# Mutating an antibody Fv against a heavy metal-binding domain-containing protein

The starting design is an antibody Fv that lies across the strands and an adjoining helix of its target, a heavy metal-binding domain-containing protein from Pseudomonadota.

Starting design: VH: EVQLLESGGGLVQPGGSLRLSCAASGFTFSDHPMNWVRQAPGKGLEWVSSIRSIGHSTYYADSVKGRFTISRDNSKNTLYLQMNSLRAEDTAVYYCAGMIFEGPGWVWGQGTTVTVSS VL: DIQMTQSPSSLSASVGDRVTITCRSSQRVYNQLNWYQQKPGKAPKLLIFVAKDLQSGVPSRFRGSGSETDFTLTISGLQPEDSATYYCQQAYFLLLTFGGGTKVEIK

Target: MNIITADTLPNNMRIKEIHGIIETTYPIEISKKGFIRGLVERNKNEHQEAYDNFVNSAKELGNGNTIYGVKISTAIGSFSNGTYLYITYYGTIATTEIIE

Backbone model:
């Protein structure tokens, strides 16, 4: 699975078929670990979880080999028992091929 | 107040078709992914289908793939499930549900009953 | 698809008891696991999300724990109104799945 943030493909690739948009939103709890501590100490692992959620979801669909134009958005949600960071990945899932 | 109200259930013969609707109110419907979940009589919950807020991304359980189509009309705040080639095992209460407020969990409608019998 | 194995399928307990329900996923779902309560003739009600966080208005006698593949719902001090069927649900994969349910009855 090729994951590309650029809005266009490298010169050695072309689009065979566009399958649509893929979007995942992953919640990360941050309040019970201390606001600053939770973001700093666990940032690497929890962001990897959100990324893996996005990639695994694309693989589960099984209709493309590339996601391009990938964007990341975050939002904070507050609840009575904690605060959550929501990480949204979205992009265009497509089938691409290498050009010689 | 958030409300989800399913309708369109009924009795249908095997091989028949039915369209379910879910009327949404009390929130900005177009901001939220939506789902259909069913429950056969005396059985557990089974996820059926999901649709993202943009309407381009839809997902289906293997048991209904190719027979059911989820859609939405955000201008009418309405979620749909078109059910074709119905089978006896599709007999269930059908709920619409989605993450609407208050966290990553779902709010549920009251359900509409579909009975497929010959 | 992800299989969610829930046990026991039913249990009977007395008011004041501690009951434990387990849910196991066939693949890693990190903490993306929800618990629902359903009473007869009613829609499911969210109890716990992201494995351990209580939904607003849910009594503190409900506790969720676990991560990765093994999850537990515990009711400490069972009350008559807790007679219901409980379901786990993984929310990590786009093709969502529920556990088979656990019916809790009061003796």
């Amino acid at each position: 699975m090729n994951i590309i943030t650029a809005d266009t493909l490298p010169n050695n690739m072309r689009i065979k078929e566009i399958h649509g948009i893929i979007e995942t939103t992953y919640p990360i709890e941050i309040s019970k670990k201390g606001f600053i501590r939770g973001l700093v100490e666990r940032n690497k692992n929890e962001h990897q979880e959100a990324y893996d959620n996005f990639v695994n979801s694309a693989k589960e669909l099984g209709n493309g080999n590339t996601i391009y134009g990938v964007k990341i958005s975050t939002a904070i949600g507050s609840f009575s028992n904690g605060t959550y960071l929501y990480i949204t990945y979205y992009g265009t899932i497509a089938t691409t091929e290498i050009i010689e | 107040e958030v409300q989800l109200l399913e309708s369109g259930g009924g009795l249908v013969q095997p091989g028949g078709s039915l369209r379910l609707s879910c009327a949404a109110s009390g929130f900005t419907f177009s901001d939220h992914p939506m789902n259909w979940v069913r429950q056969a009589p005396g059985k557990g919950l089974e996820w059926v289908s999901s649709i993202r807020s943009i309407g381009h991304s839809t997902y289906y359980a293997d048991s209904v793939k190719g027979r059911f189509t989820i859609s939405r009309d955000n201008s009418k705040n309405t979620l749909y499930l078109q059910m074709n080639s119905l089978r006896a095992e599709d007999t269930a209460v059908y709920y619409c549900a989605g993450m609407i407020f208050e966290g990553p969990g779902w709010v549920w409608g009251q359900g509409t009953t579909v009975t497929v019998s010959s | 698809d992800i299989q969610m194995t829930q046990s026991p399928s039913s249990l009977s307990a007395s008011v004041g008891d501690r009951v434990t329900i387990t849910c196991r996923s066939s693949q890693r779902v990190y903490n993306q696991l929800n618990w629902y309560q359903q009473k007869p003739g009613k829609a499911p009600k969210l109890l716990i999300f992201v494995a351990k966080d209580l939904q607003s208005g849910v009594p503190s006698r409900f506790r969720g724990s676990g991560s990765e593949t093994d999850f537990t719902l515990t009711i400490s001090g069972l009350q008559p109104e807790d007679s219901a069927t409980y379901y786990c649900q993984q929310a990590y994969f786009l093709l969502l799945t529920f556990g088979g349910g656990t019916k809790v009855e009061i003796k």

Heavy-chain CDR-H2 meets the target strand carrying Ile21 and Glu23. Light-chain CDR-L3 follows the target helix from Asn53 to Leu61, while CDR-L1 and CDR-L2 cover target Tyr26, Pro27 and Tyr84. Numbering is sequential along each chain and follows no antibody scheme. All structures come from modelling, and all binding effects are predicted from them, not measured.

## 1. Light-chain Phe49 and Asp53

The first candidate has light-chain tryptophan in place of Phe49 and proline in place of Asp53. Both original residues rest against target Tyr84. Asp53 also hydrogen-bonds to it and forms a salt bridge with target Lys32, but lies near the like-charged Glu29.

Computed binding is about level, so the starting design remains the baseline. The tryptophan spreads over target Pro27, Phe79, Tyr84 and Tyr86, whereas the proline makes little contact. Added packing may offset the lost polar bonds.

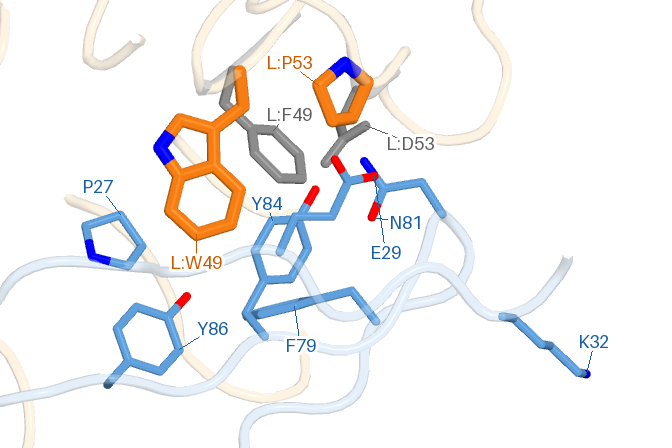
Light-chain Phe49 to tryptophan and Asp53 to proline near target Pro27, Glu29 and Tyr84, with old side chains gray, new ones orange and target residues blue. The close-ups each come from a single predicted structure, whose polar contacts are dashed; the text goes by what most predictions agree on, which may be fewer bonds.

## 2. Heavy-chain Gly103

Glutamate goes in place of heavy-chain Gly103, a CDR-H3 residue that grazes target Phe79. The modelled interaction is essentially unchanged, and the mutation is set aside. The glutamate is just as peripheral, and new packing by nearby heavy-chain Met99 and Phe101 brings no evident benefit.

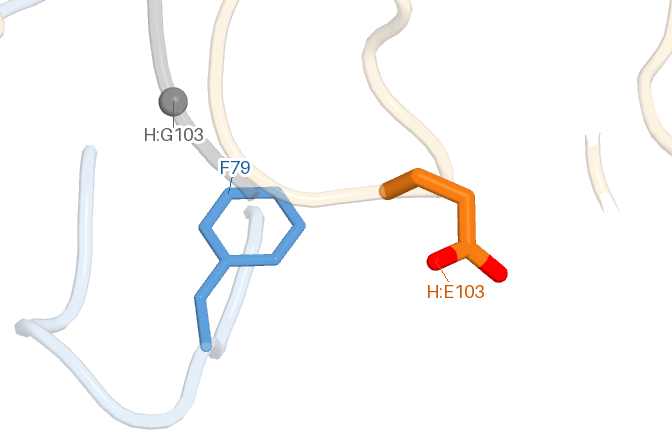
Heavy-chain Gly103 to glutamate beside target Phe79, with the old binder overlaid on the new pose.

## 3. Light-chain Tyr30 and Gln55

The light chain takes lysine in place of Tyr30 and leucine in place of Gln55. Tyr30 lies against target Glu49 and hydrogen-bonds to Asp52, while Gln55 has no persistent contact.

The modelled interaction gets much stronger, and this candidate becomes the baseline. The lysine only brushes target Tyr26, but the leucine meets target Phe79, as light-chain Phe49 and heavy-chain Met99 now do. Heavy-chain Phe101 reaches target Tyr86. Better burial of Phe79 is a plausible cause, and lysine may suit the acidic patch nearby, but neither mutation is tested alone.

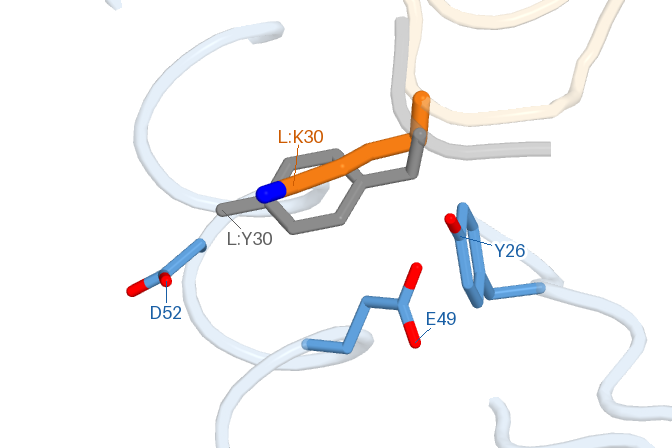
Light-chain Tyr30 to lysine, with target Tyr26, Glu49 and Asp52.

## 4. Light-chain Asn31 and Phe49

This candidate carries light-chain tyrosine in place of Asn31 and methionine in place of Phe49. Asn31 skims target Tyr26, while the framework residue Phe49 nestles against target Pro27, Phe79 and Tyr84.

It is a far poorer predicted binder and is dropped. No reliable pose emerges, so the cause is uncertain: methionine may fill the aromatic patch less well than a flat ring, or tyrosine may crowd CDR-L1.

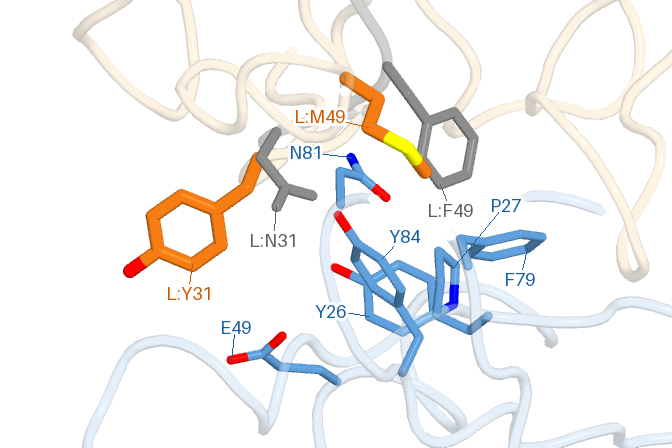
Light-chain Phe49 to methionine and Asn31 to tyrosine, with target Tyr26, Pro27, Phe79 and Tyr84.

## 5. Heavy-chain Ser57 and light-chain Leu95

Histidine stands in place of heavy-chain Ser57, and alanine in place of light-chain Leu95. The serine hydrogen-bonds to the backbone of target Ile21. The leucine touches target Glu60 and bonds to it through its own backbone.

Computed binding goes down sharply, and the baseline stays. The Fv cannot be placed with confidence. Histidine may be too large for the serine's close approach, or alanine may leave CDR-L3 poorly supported.

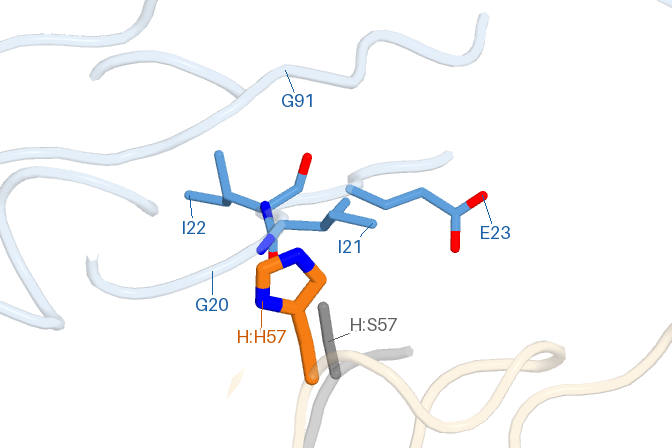
Heavy-chain Ser57 to histidine near target Ile21, Ile22 and Glu23, with the variant overlaid on the earlier pose.

## 6. Heavy-chain Arg52 and light-chain Tyr92

The mutations are valine in place of heavy-chain Arg52 and phenylalanine in place of light-chain Tyr92. The arginine forms a salt bridge with target Glu23. The tyrosine lies against target Tyr26 and Asn53 and hydrogen-bonds to Asn56.

The modelled interaction gets much weaker, so neither is kept. There is no dependable pose to inspect. Both mutations remove hydrogen-bonding groups, and either loss could be responsible.

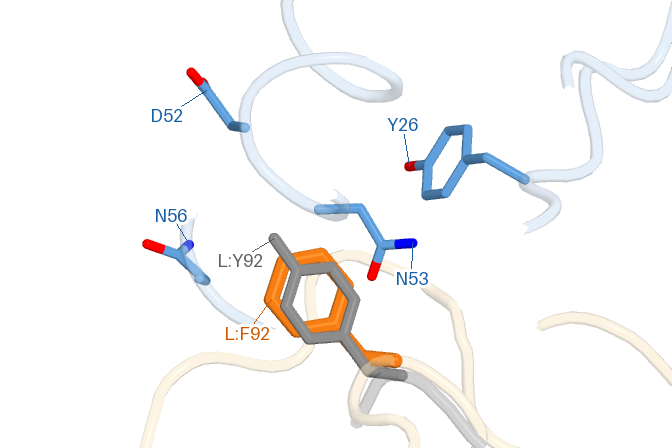
Light-chain Tyr92 to phenylalanine, with target Tyr26, Asn53 and Asn56.

## 7. Heavy-chain Gly103 and light-chain Asp53

Glutamate in place of heavy-chain Gly103 returns, now with serine in place of light-chain Asp53. The glycine grazes target Phe79. The aspartate hydrogen-bonds to target Ser80, Tyr84 and the Asn81 backbone, still close to Glu29.

Computed binding goes up, and both mutations enter the baseline. The glutamate stays marginal, the serine lightly touches target Glu29, Lys32 and Tyr84, and heavy-chain Phe101 gains contact with target Thr25. Since the glutamate alone made no difference earlier, relief of repulsion from Glu29 is a reasonable inference. Proline also removed that charge without a gain, but it constrains the backbone and came with another mutation.

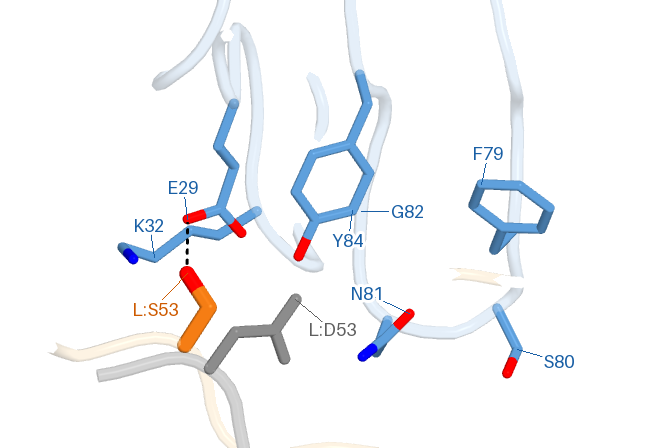
Light-chain Asp53 to serine, with target Glu29, Lys32, Asn81 and Tyr84.

## 8. Heavy-chain Arg52

Asparagine goes in place of heavy-chain Arg52, which in this baseline lies along target Glu23 and bonds to its backbone. The candidate is a better predicted binder and becomes the baseline.

The asparagine keeps the packing and hydrogen-bonds to the Glu23 side chain, while heavy-chain Phe101 reaches target Ala75. A compact polar group apparently fits here better than a long one, and positive charge seems unnecessary.

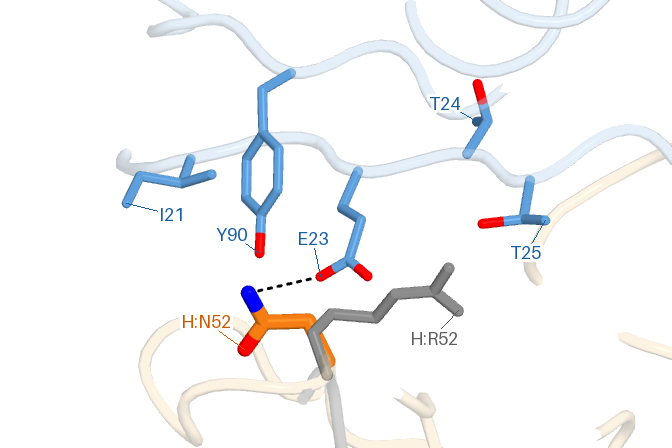
Heavy-chain Arg52 to asparagine, with target Ile21, Glu23 and Thr25.

## 9. Heavy-chain Pro33 and His56

The heavy chain takes alanine in place of Pro33, at the fringe of target Glu23, and serine in place of His56, which leans on target Ile21. Computed binding hardly moves, and the baseline stands.

The alanine stays at the fringe, the serine scarcely reaches Ile21, and heavy-chain Asn52 loses its bond to Glu23. The contacts do not explain why these losses cost so little.

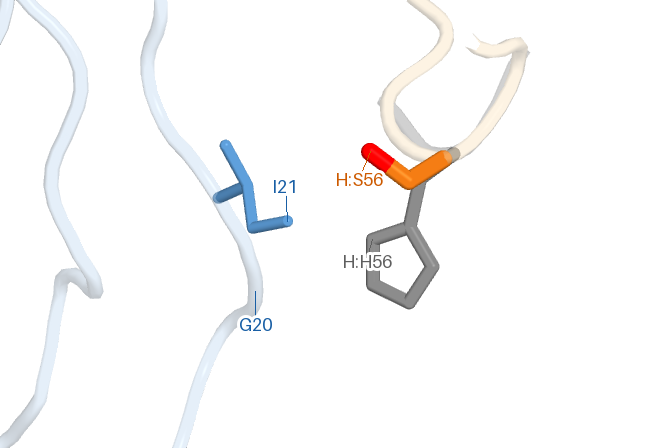
Heavy-chain His56 to serine beside target Gly20 and Ile21.

## 10. Heavy-chain Ile54 and light-chain Leu95

Phenylalanine in place of heavy-chain Ile54 is paired with methionine in place of light-chain Leu95. The old residues now only brush target Ile21 and Leu61, respectively.

The modelled interaction is about as strong as before, and neither mutation is retained. The phenylalanine meets target Tyr90, but heavy-chain His56 leaves Ile21, perhaps an even trade. The methionine remains loosely engaged.

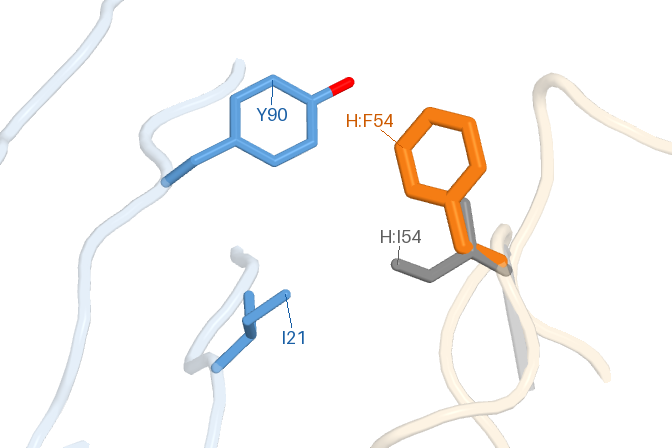
Heavy-chain Ile54 to phenylalanine, with target Ile21 and Tyr90.

## 11. Heavy-chain Phe101

This candidate has threonine in place of heavy-chain Phe101, whose ring covers target Thr25, Ala75 and Tyr86. Computed binding goes down steeply, and the mutation is discarded. No trustworthy pose results. A small polar side chain probably cannot span these strands as the ring does.

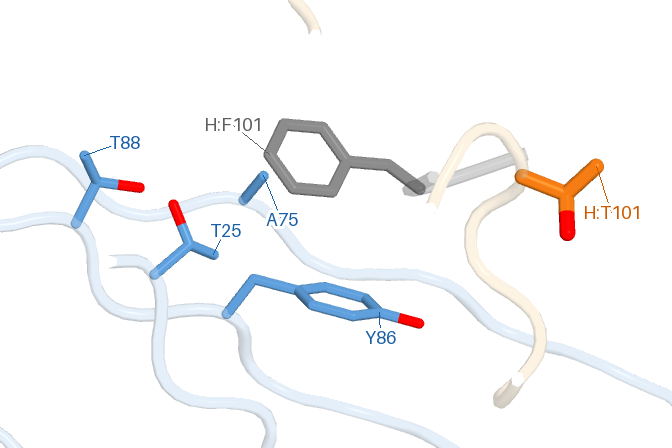
Heavy-chain Phe101 to threonine near target Thr25, Ala75 and Tyr86, with the variant overlaid on the earlier pose.

## 12. Light-chain Leu94

Aspartate goes in place of light-chain Leu94, which sits between strand and helix against target Ile22, Thr24 and Ser57. The result is a much poorer predicted binder, so leucine stays. The pose is uncertain, but burying a carboxylate here, near target Glu60, would likely sacrifice hydrophobic packing and add repulsion.

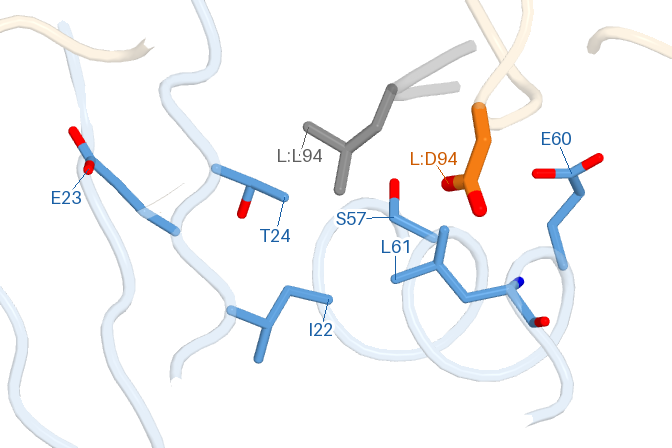
Light-chain Leu94 to aspartate near target Ile22, Thr24, Ser57 and Glu60, with the variant overlaid on the earlier pose.

## 13. Light-chain Val29

Isoleucine stands in place of light-chain Val29, a CDR-L1 residue without lasting target contact. Computed binding holds about steady, and the baseline is unchanged. The isoleucine likewise stays off the target, which probably explains the result despite some added CDR-L3 packing against target Asn56 and Leu61.

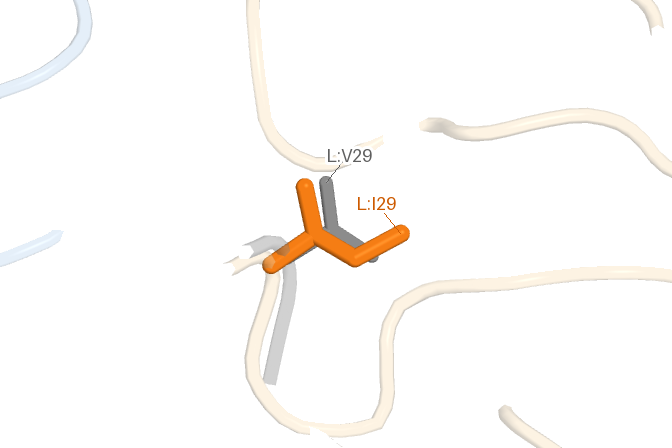
Light-chain Val29 to isoleucine, with no target residue near enough to draw.

## 14. Light-chain Asn31 and Tyr92

The light chain takes phenylalanine in place of Asn31 and tryptophan in place of Tyr92. Asn31 skims target Tyr26, while Tyr92 rests on target Tyr26 and Asn53 and bonds to Asn56.

The modelled interaction gets far weaker, and the pair is dropped. The tryptophan keeps the packing and adds target Asp52, but lacks the Asn56 bond. The phenylalanine only grazes target Glu49, and heavy-chain Asn52 loses its hold on target Glu23. Larger rings may shift the whole Fv, though their separate effects are unknown.

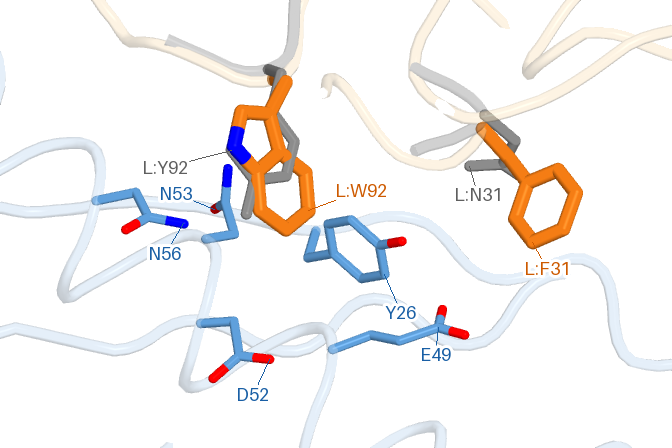
Light-chain Tyr92 to tryptophan and Asn31 to phenylalanine, with target Tyr26, Glu49, Asn53 and Asn56.

## 15. Heavy-chain Glu102

Glutamine goes in place of heavy-chain Glu102, at the edge of target Phe79. The candidate is a comparable predicted binder and is not adopted. The glutamine is equally peripheral, suggesting that charge matters little here.

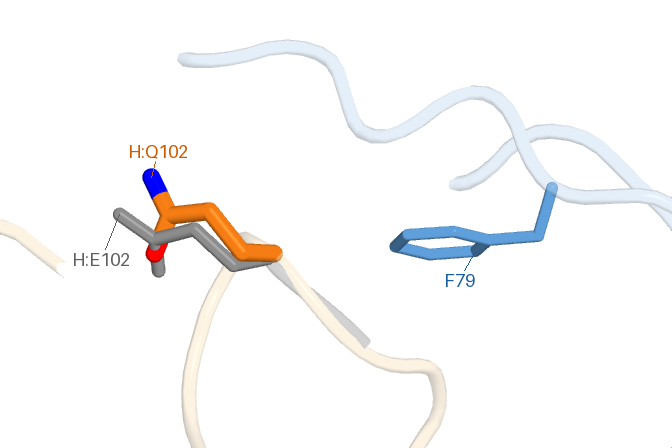
Heavy-chain Glu102 to glutamine beside target Phe79.

## What the predictions favor

The best design is candidate 8, a far better predicted binder than the start, with a confidently modelled interface. It carries heavy-chain Asn52 and Glu103 and light-chain Lys30, Ser53 and Leu55.

Final design: VH: EVQLLESGGGLVQPGGSLRLSCAASGFTFSDHPMNWVRQAPGKGLEWVSSINSIGHSTYYADSVKGRFTISRDNSKNTLYLQMNSLRAEDTAVYYCAGMIFEEPGWVWGQGTTVTVSS VL: DIQMTQSPSSLSASVGDRVTITCRSSQRVKNQLNWYQQKPGKAPKLLIFVAKSLLSGVPSRFRGSGSETDFTLTISGLQPEDSATYYCQQAYFLLLTFGGGTKVEIK

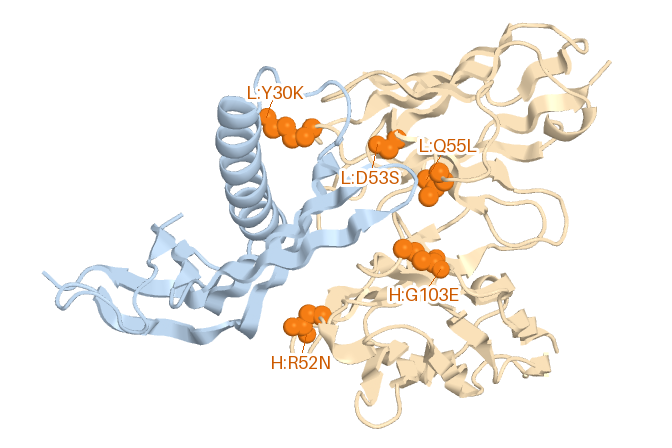
The final complex, with the target pale blue, the binder pale orange and side chains that differ from the start as orange spheres.

The predictions most clearly favor an aromatic ring at heavy-chain 101 over target Thr25, Ala75 and Tyr86, a hydrophobic side chain at light-chain 94 between strand and helix, and a compact hydrogen-bonding residue at heavy-chain 52 facing target Glu23.

Paired mutations give less direct support to several light-chain choices: an aromatic at 49, tyrosine at 92, lysine at 30 together with leucine at 55, and serine at 53, which hydrogen-bonds to target Glu29 in the final model.

The predictions disfavor threonine at heavy-chain 101 and aspartate at light-chain 94. Aromatics at light-chain 31, valine at heavy-chain 52, and histidine at heavy-chain 57 with alanine at light-chain 95 also warrant caution, although none is tested alone.